User: A glutamate that hydrogen-bonds to a binder tyrosine marks this largely helical site on my target, a FlgN family protein from Desulfobulbaceae.

Target: MRHKIPANIFDLLEQEFTLSRELLVMLDREQQAIVNMDMRELVGLSRRKAEQIATLKEVDEQLRRSVEEFTGKPSENAVRLSDLAAMTDGEEKKTLEKQRRELVALRQDIAAKSVINYNFVEDTKRHLHDAISLITRAAGEEQTGYGKPGHQQRPGASRPSLISREV

Starting minibinder: MSERERRERREIVREVEEAAREMGGSGEAEELIRRVVAAIPVMSPEMARYALRLAKVLFALIFYSSQ

In silico complex, binder last:
């Protein structure tokens, strides 16, 4: 027997799409802030992004519960739009199948951009840590006076400066 | 080193420490902060300012990652 899908499920789906698209825009802005080393923008975005993710999780949970209640099938941790589509036919079924594909694509895009941004930040932190460590080690530790980084840059000459203790 | 140069170094140290406080340091960042602070007095002014800029960016990224 076919059932009419409650309007609130479609309303929650629309909220899910809107919030997901807004999150993608935030991830694009985040990437630009990282590329441009715009730390003020990046820090401000982190709070806004966390709020958006929290809101999206609330909507996703409401959608999951509404679909579970309607289908009578356990959903565990995932929205089961395929189960929902199986309970209907015609234009509603076509719409739900299209929306399911679109939501999957959105989630994949969010995940991919999140991983890219995360990895870039971690690589940049490592690079900065190493650069600062090099500068501070060269400047602060030695009684030979080779604390200036530009002092020792040439390969043919640089060994003598860092190894000026050898000469 | 002139008194002006010593004053400039003290100011840079204060800026590093303030930036670290604002971002809430991790244990790894705390060790790096100590090394930067100890090294600044013996750096050229140009190098000290460069180290300050790098430290500020690193602290901001650490803060961002903790969110």
């Amino acid at each position: 027997m076919r059932h009419k899908i409650p309007a609130n499920i479609f309303d929650l789906l629309e909220q899910e799409f809107t919030l997901s698209r807004e999150l993608l825009v935030m991830l694009d802005r985040e990437q630009q802030a990282i590329v441009n080393m715009d730390m003020r923008e990046l820090v401000g975005l982190s709070r806004r992004k966390a709020e958006q993710i929290a809101t999206l999780k609330e909507v996703d949970e409401q959608l999951r519960r509404s679909v579970e209640e309607f289908t009578g099938k356990p959903s565990e941790n995932a929205v089961r739009l395929s189960d929902l589509a199986a309970m209907t036919d015609g234009e509603e079924k076509k719409t739900l199948e299209k929306q399911r594909r679109e939501l999957v694509a959105l989630r994949q895009d969010i995940a991919a951009k999140s991983v890219i941004n995360y990895n870039f930040v971690e690589d940049t932190k490592r690079h900065l840590h190493d650069a600062i460590s090099l500068i501070t080690r060269a400047a602060g530790e030695e009684q030979t006076g080779y604390g200036k980084p530009g002092h020792q840059q040439r390969p043919g000459a640089s060994r003598p400066s860092l190894i000026s203790r050898e000469v | 080193m002139s008194e002006r140069e010593r004053r400039e170094r003290r100011e840079i140290v204060r800026e590093v420490e303030e930036a670290a406080r604002e971002m809430g340091g991790s244990g790894e960042a705390e060790e790096l902060i100590r090394r930067v602070v100890a090294a600044i007095p013996v750096m050229s002014p140009e190098m000290a300012r460069y180290a300050l800029r790098l430290a500020k960016v690193l602290f901001a990224l650490i803060f961002y990652s903790s969110q």

Advisor: Every structure and binding effect here is computed by a model rather than measured in a laboratory. Mutated residues are the binder's, and the partners they touch are the target's. Each trial builds on, and is compared with, the working design, the best so far.

User: S65 hydrogen-bonds to K125, and Q67 touches S46. Describe the predicted effect of S65→Y with Q67→S.

Advisor: Decline, and a large one. Y65 meets Y118 and V121, S67 has no steady partner, and the binder shifts. Losing the hydrogen bond or adding bulk may unseat its third helix.

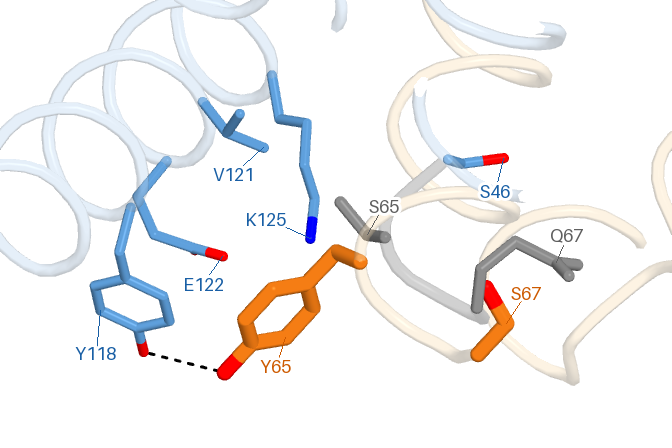
S65→Y and Q67→S near target S46, Y118 and K125, with old side chains gray, new ones orange and target residues blue. Only one of the repeated predictions is pictured each time, with dashes for its possible hydrogen bonds; a bond that most other predictions lack is treated as absent in the text.

User: V36 rests on T136, and M47 on I135. Do V36→I and M47→Q damage binding?

Advisor: They don't; predicted binding is stable, and the starting design stays. I36 moves to I132 while Q47 leaves I135, perhaps an even trade.

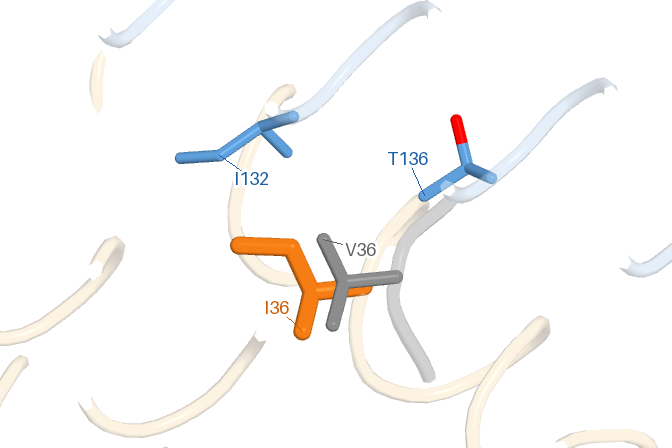
V36→I near target I132 and T136.

User: R35 hydrogen-bonds to S133 near target R137, and V57 touches M37, M39 and L128. Is R35→A with V57→M harmful or helpful?

Advisor: Helpful, the model suggests, and this becomes the working design. A35 only grazes T136, and M57 keeps all three partners. Relieving repulsion between arginines may help, as may a longer, flexible side chain in that hydrophobic patch.

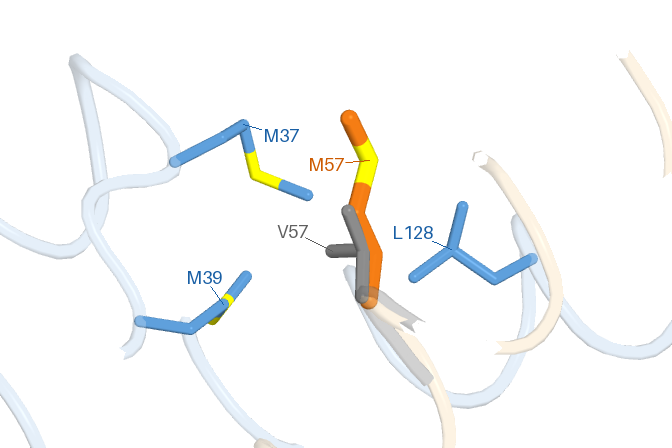
V57→M near target M37, M39 and L128.

User: I12 has no steady partner, A35 grazes T136, and L54 touches L128 and I132. Sum up I12→L, A35→R and L54→F.

Advisor: A steep predicted decline. L12 stays free, R35 skims S133 and T136, and F54 adds A131 and I135, while binder Y50 loses I135. The returning charge or crowding by the ring could be responsible.

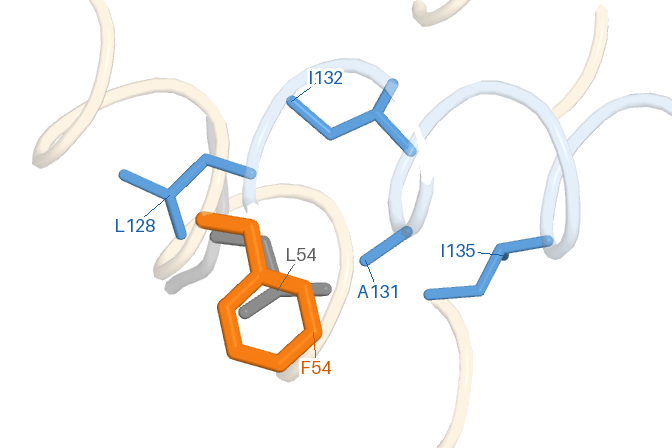
L54→F near target L128, A131, I132 and I135.

User: L61 sits among M39, V121, T124 and K125, F63 touches V43, and Y64 hydrogen-bonds to E30 and K49. Do L61→G, F63→M and Y64→H damage binding?

Advisor: They do; predicted binding suffers badly, and the binder cannot be placed reliably. Glycine probably leaves a cavity and weakens the helix, while histidine lacks tyrosine's reach.

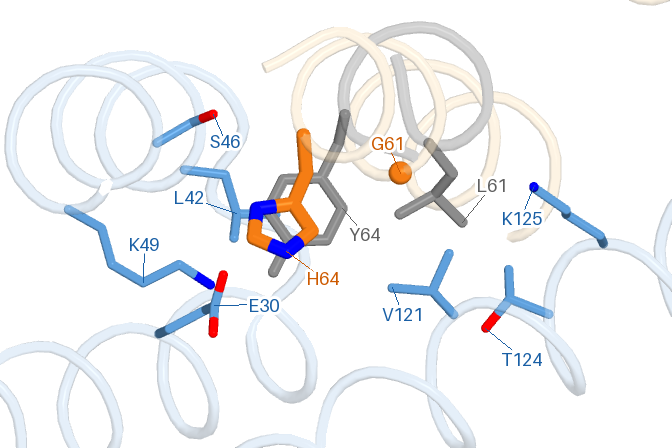
Y64→H and L61→G near target E30, K49, V121 and K125.

User: V36 now brushes I132 and T136, and L61 occupies that same pocket. Is V36→I with L61→Y harmful or helpful?

Advisor: Very harmful, by prediction. I36 meets I132, Y61 lies against E30, L42 and V121, and the binder shifts. V36→I was tolerated earlier, so the likelier cause is a ring too large for leucine's pocket.

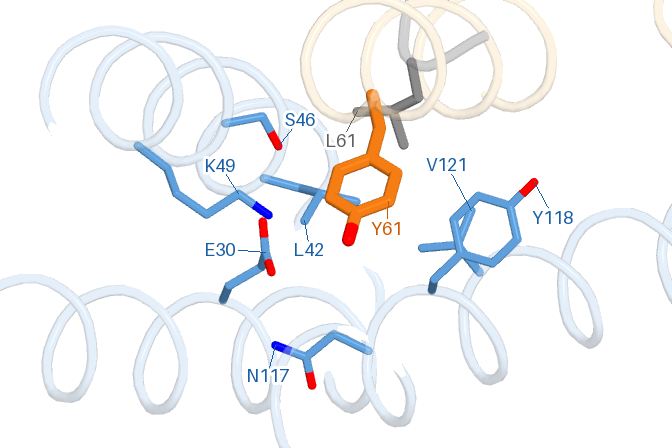
L61→Y near target E30, L42 and V121, with the old binder overlaid on the new pose.

User: M43 touches I135 and A139; L58 touches K125, L128, H129 and I132; A60 touches M39. Your verdict on M43→L, L58→E and A60→F?

Advisor: A predicted decline. L43 keeps its partners, and F60 adds L42 and V43. E58 hydrogen-bonds to H129 but loses K125 and I132. The new bonds may not repay the cost of putting a charge against a hydrophobic surface.

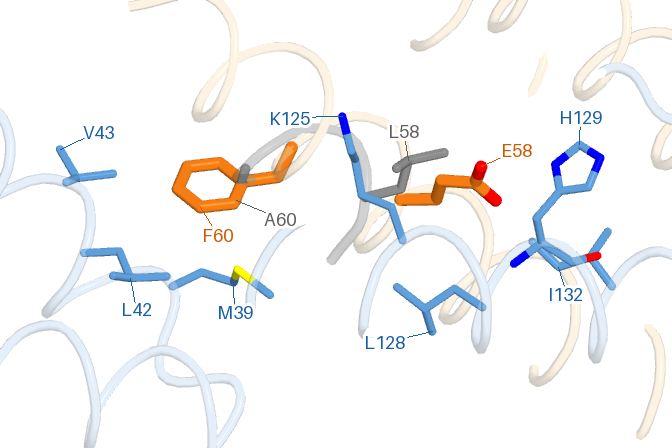
L58→E and A60→F near target M39, V43, H129 and I132.

User: A35 skims T136, L54 meets L128 and I132, and L61 lies between M39 and K125. Do A35→G, L54→I and L61→R hurt binding?

Advisor: They do, severely, in a prediction that yields no trustworthy placement. Arginine would bring positive charge beside target K125, and glycine may loosen the binder's second helix.

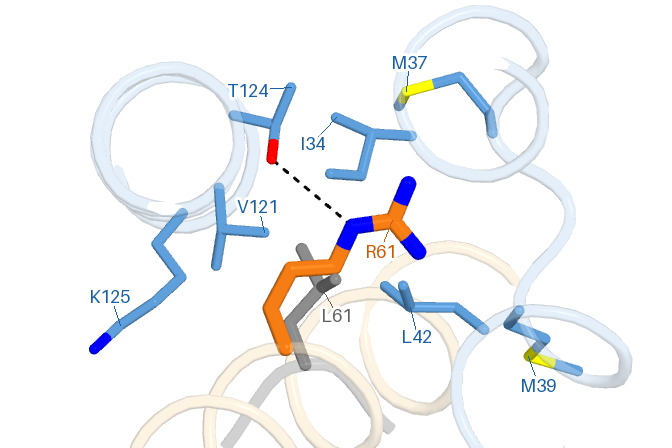
L61→R near target M39, V121 and K125.

User: M43 covers I135 and A139, and L54 covers L128 and I132. Describe M43→V with L54→F.

Advisor: Decline, as modelled. V43 keeps only A139. F54 again adds A131 and I135 as binder Y50 loses I135. Valine may be too short, and the ring may merely displace a neighbour.

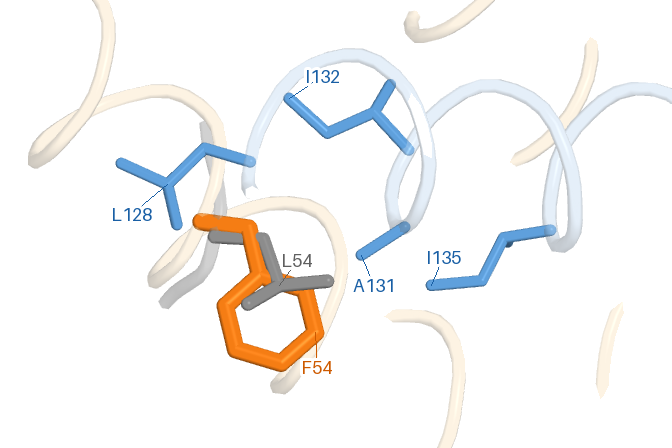
L54→F beside target A131, I132 and I135.

User: V36 brushes I132 and T136, while M57 touches M37, M39 and L128. Do V36→I and M57→T damage binding?

Advisor: They don't; predicted binding holds, and the working design is unchanged. I36 settles against both partners, possibly offsetting T57's loss of M39.

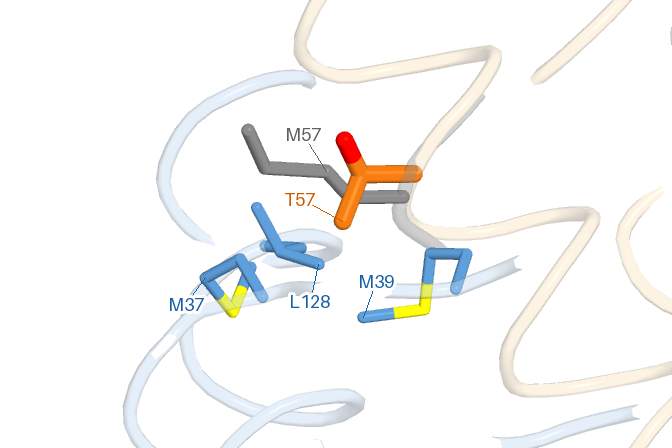
M57→T near target M37, M39 and L128.

User: L54 contacts L128 and I132, A60 contacts M39, and I62 grazes K125. Are L54→E, A60→L and I62→M harmful or helpful?

Advisor: Very harmful, the model indicates. All three keep their partners, but binder F63 loses V43 and Y64 loses its bond to K49. Burying glutamate between hydrophobic side chains is a plausible cause.

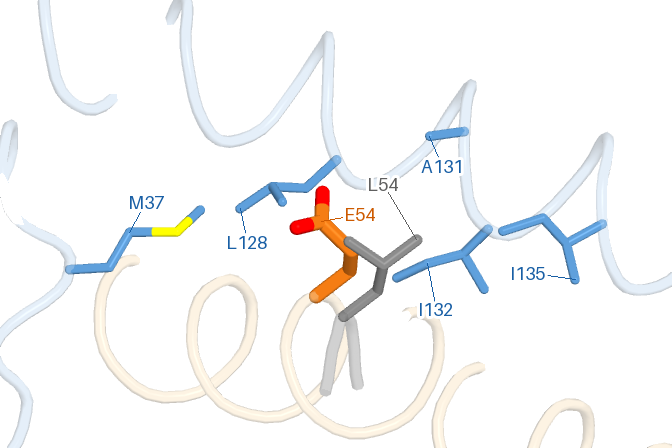
L54→E near target L128 and I132.

User: M43 lies on I135 and A139, and Q67 just reaches S46. Sum up M43→V with Q67→N.

Advisor: A predicted decline. N67 still skims S46, while V43 again loses I135. The repeat suggests that this position needs length.

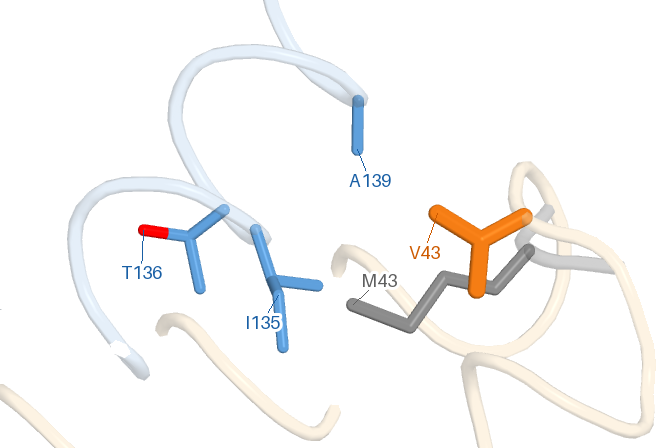
M43→V near target I135 and A139.

User: L61 nestles against V121 and T124, and Y64 bridges E30 and K49. Do L61→G and Y64→R damage binding?

Advisor: They do; predicted binding falls sharply, with no dependable bound structure. Arginine could in principle pair with target E30, but presumably cannot make up for the lost ring and emptied pocket.

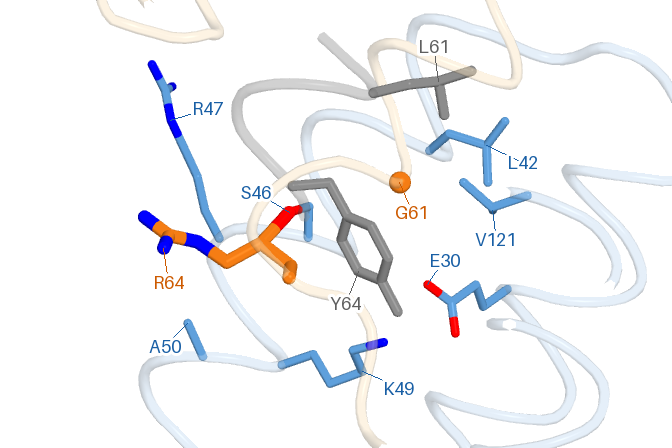
Y64→R and L61→G near target E30, K49 and V121.

User: M23 has no steady partner, M57 touches M37, M39 and L128, and F63 touches V43. Are M23→Y, M57→S and F63→W harmful or helpful?

Advisor: Helpful, by prediction, and all three enter the working design. Y23 grazes V43, W63 spans V43 and S46, and S57 keeps only M39. The larger rings may outweigh both serine's reduced packing and the loss of binder Y64's bond to K49.

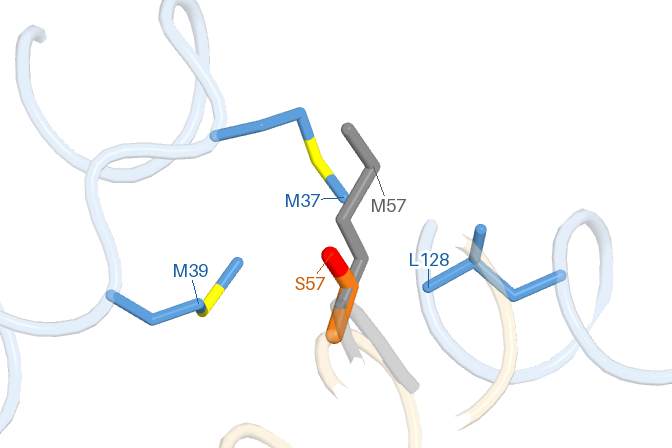
M57→S near target M37, M39 and L128.

User: L54 touches L128 and I132, and L61 now touches M39, T124 and K125. Your verdict on L54→W with L61→E?

Advisor: A large predicted decline, leaving the binder's position uncertain. Tryptophan may overcrowd the interface, and glutamate would put charge into a mostly nonpolar pocket.

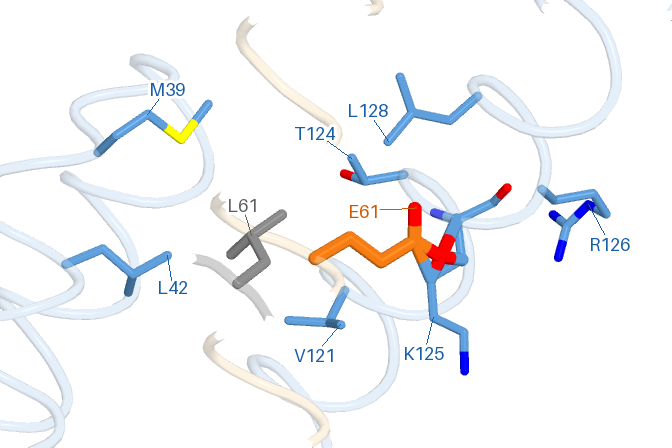
L61→E near target M39, T124 and K125.

User: Y50 rests on I135, and S57 on M39. Do Y50→L and S57→M damage binding?

Advisor: They don't; predicted binding improves, and both join the working design. L50 keeps I135, M57 regains M37 and L128, binder W63 reaches R47, and Y64 bonds to K49 again. Refilling the hydrophobic patch may help, though neither mutation is isolated.

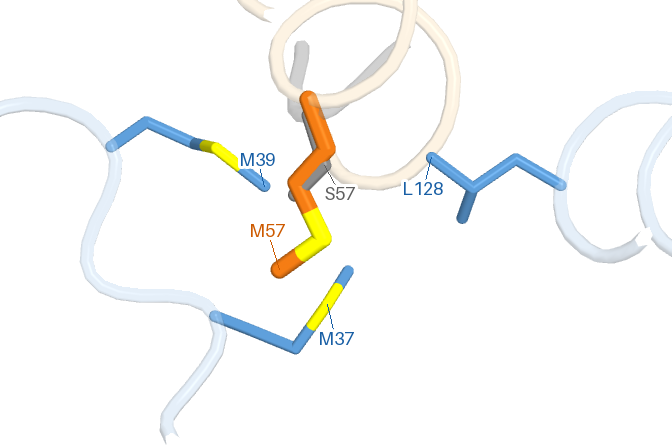
S57→M near target M37, M39 and L128.

User: Y23 brushes V43, and L54 now touches A131 and I132. Is Y23→D with L54→F harmful or helpful?

Advisor: Very harmful, as modelled. D23 has no steady partner, and F54 adds L128 and I135, but binder L61 loses V121 and W63 loses R47. The ring may disturb the helix's seating, or aspartate may destabilize the binder's first helix.

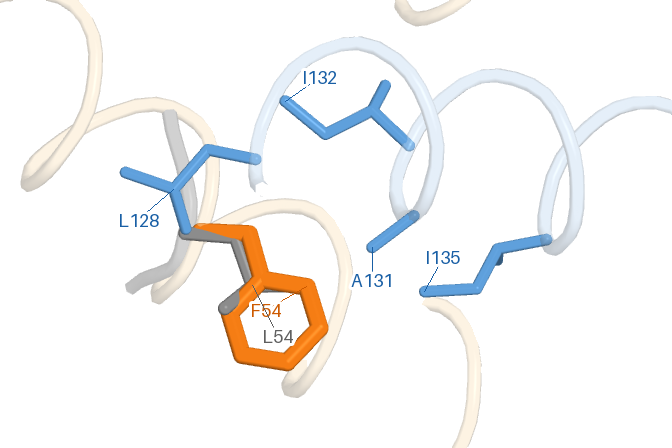
L54→F among target L128, A131, I132 and I135.

User: M57 touches M37, M39 and L128; L58 touches K125, L128 and I132; Y64 bridges E30 and K49 while resting on L42, S46 and V121. Sum up M57→L, L58→F and Y64→Q.

Advisor: A steep predicted decline. L57 loses M39, F58 adds H129, and Q64 keeps only a hydrogen bond to E30. That bond alone probably cannot replace the tyrosine.

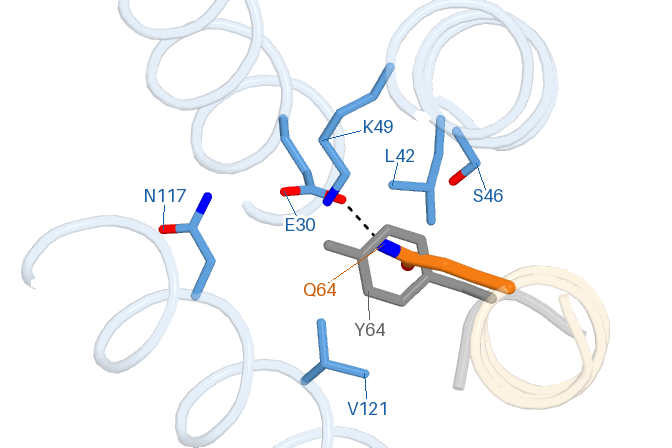
Y64→Q near target E30, L42, K49 and V121.

User: E28 forms a salt bridge with K125 near target E122, and L61 touches M39, V121, T124 and K125. Do E28→R and L61→E damage binding?

Advisor: They do; predicted binding suffers greatly. R28 merely grazes H129, E61 keeps only T124 and K125, and binder Y64 loses its bond to K49. The lost salt bridge and hydrophobic packing likely outweigh any relief from repulsion by target E122.

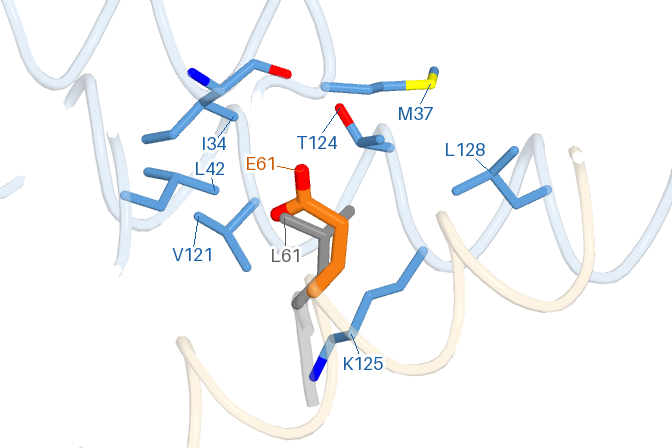
L61→E near target V121, T124 and K125.

User: Which design comes out best?

Advisor: The one carrying M23→Y, R35→A, Y50→L, V57→M and F63→W. It is predicted to bind far better than the start, with a confidently modelled interface.

Final design: MSERERRERREIVREVEEAAREYGGSGEAEELIRAVVAAIPVMSPEMARLALRLAKMLFALIWYSSQ

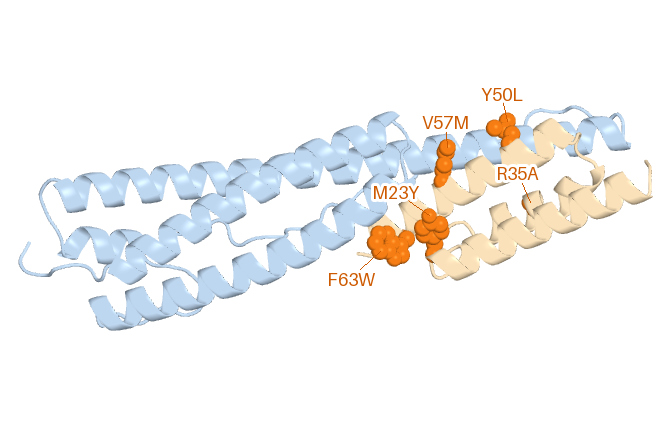
The final complex, with the target pale blue, the binder pale orange and side chains that differ from the start as orange spheres.

User: What does this target want from a binder?

Advisor: The predictions favor a hydrophobic face on the binder's third helix, anchored by L61 between target M39 and V121, and by Y64, which combines ring packing with hydrogen bonds to target E30 and K49. Leucines at 54 and 58 suit the surface around target I132, while binder M43 and L50 cover I135. Methionine at 57 fits target M37, M39 and L128, though smaller residues are tolerated, and tryptophan at 63 suits target V43 and S46. At the edge, binder S65 and E28 offer polar partners to K125.

The predictions disfavor charge at binder positions 54, 58 and 61, rings at 54 and 61, glycine at 61, valine at 43, replacing Y64, and possibly arginine near target R137. Because the mutations come in groups, each preference is an inference.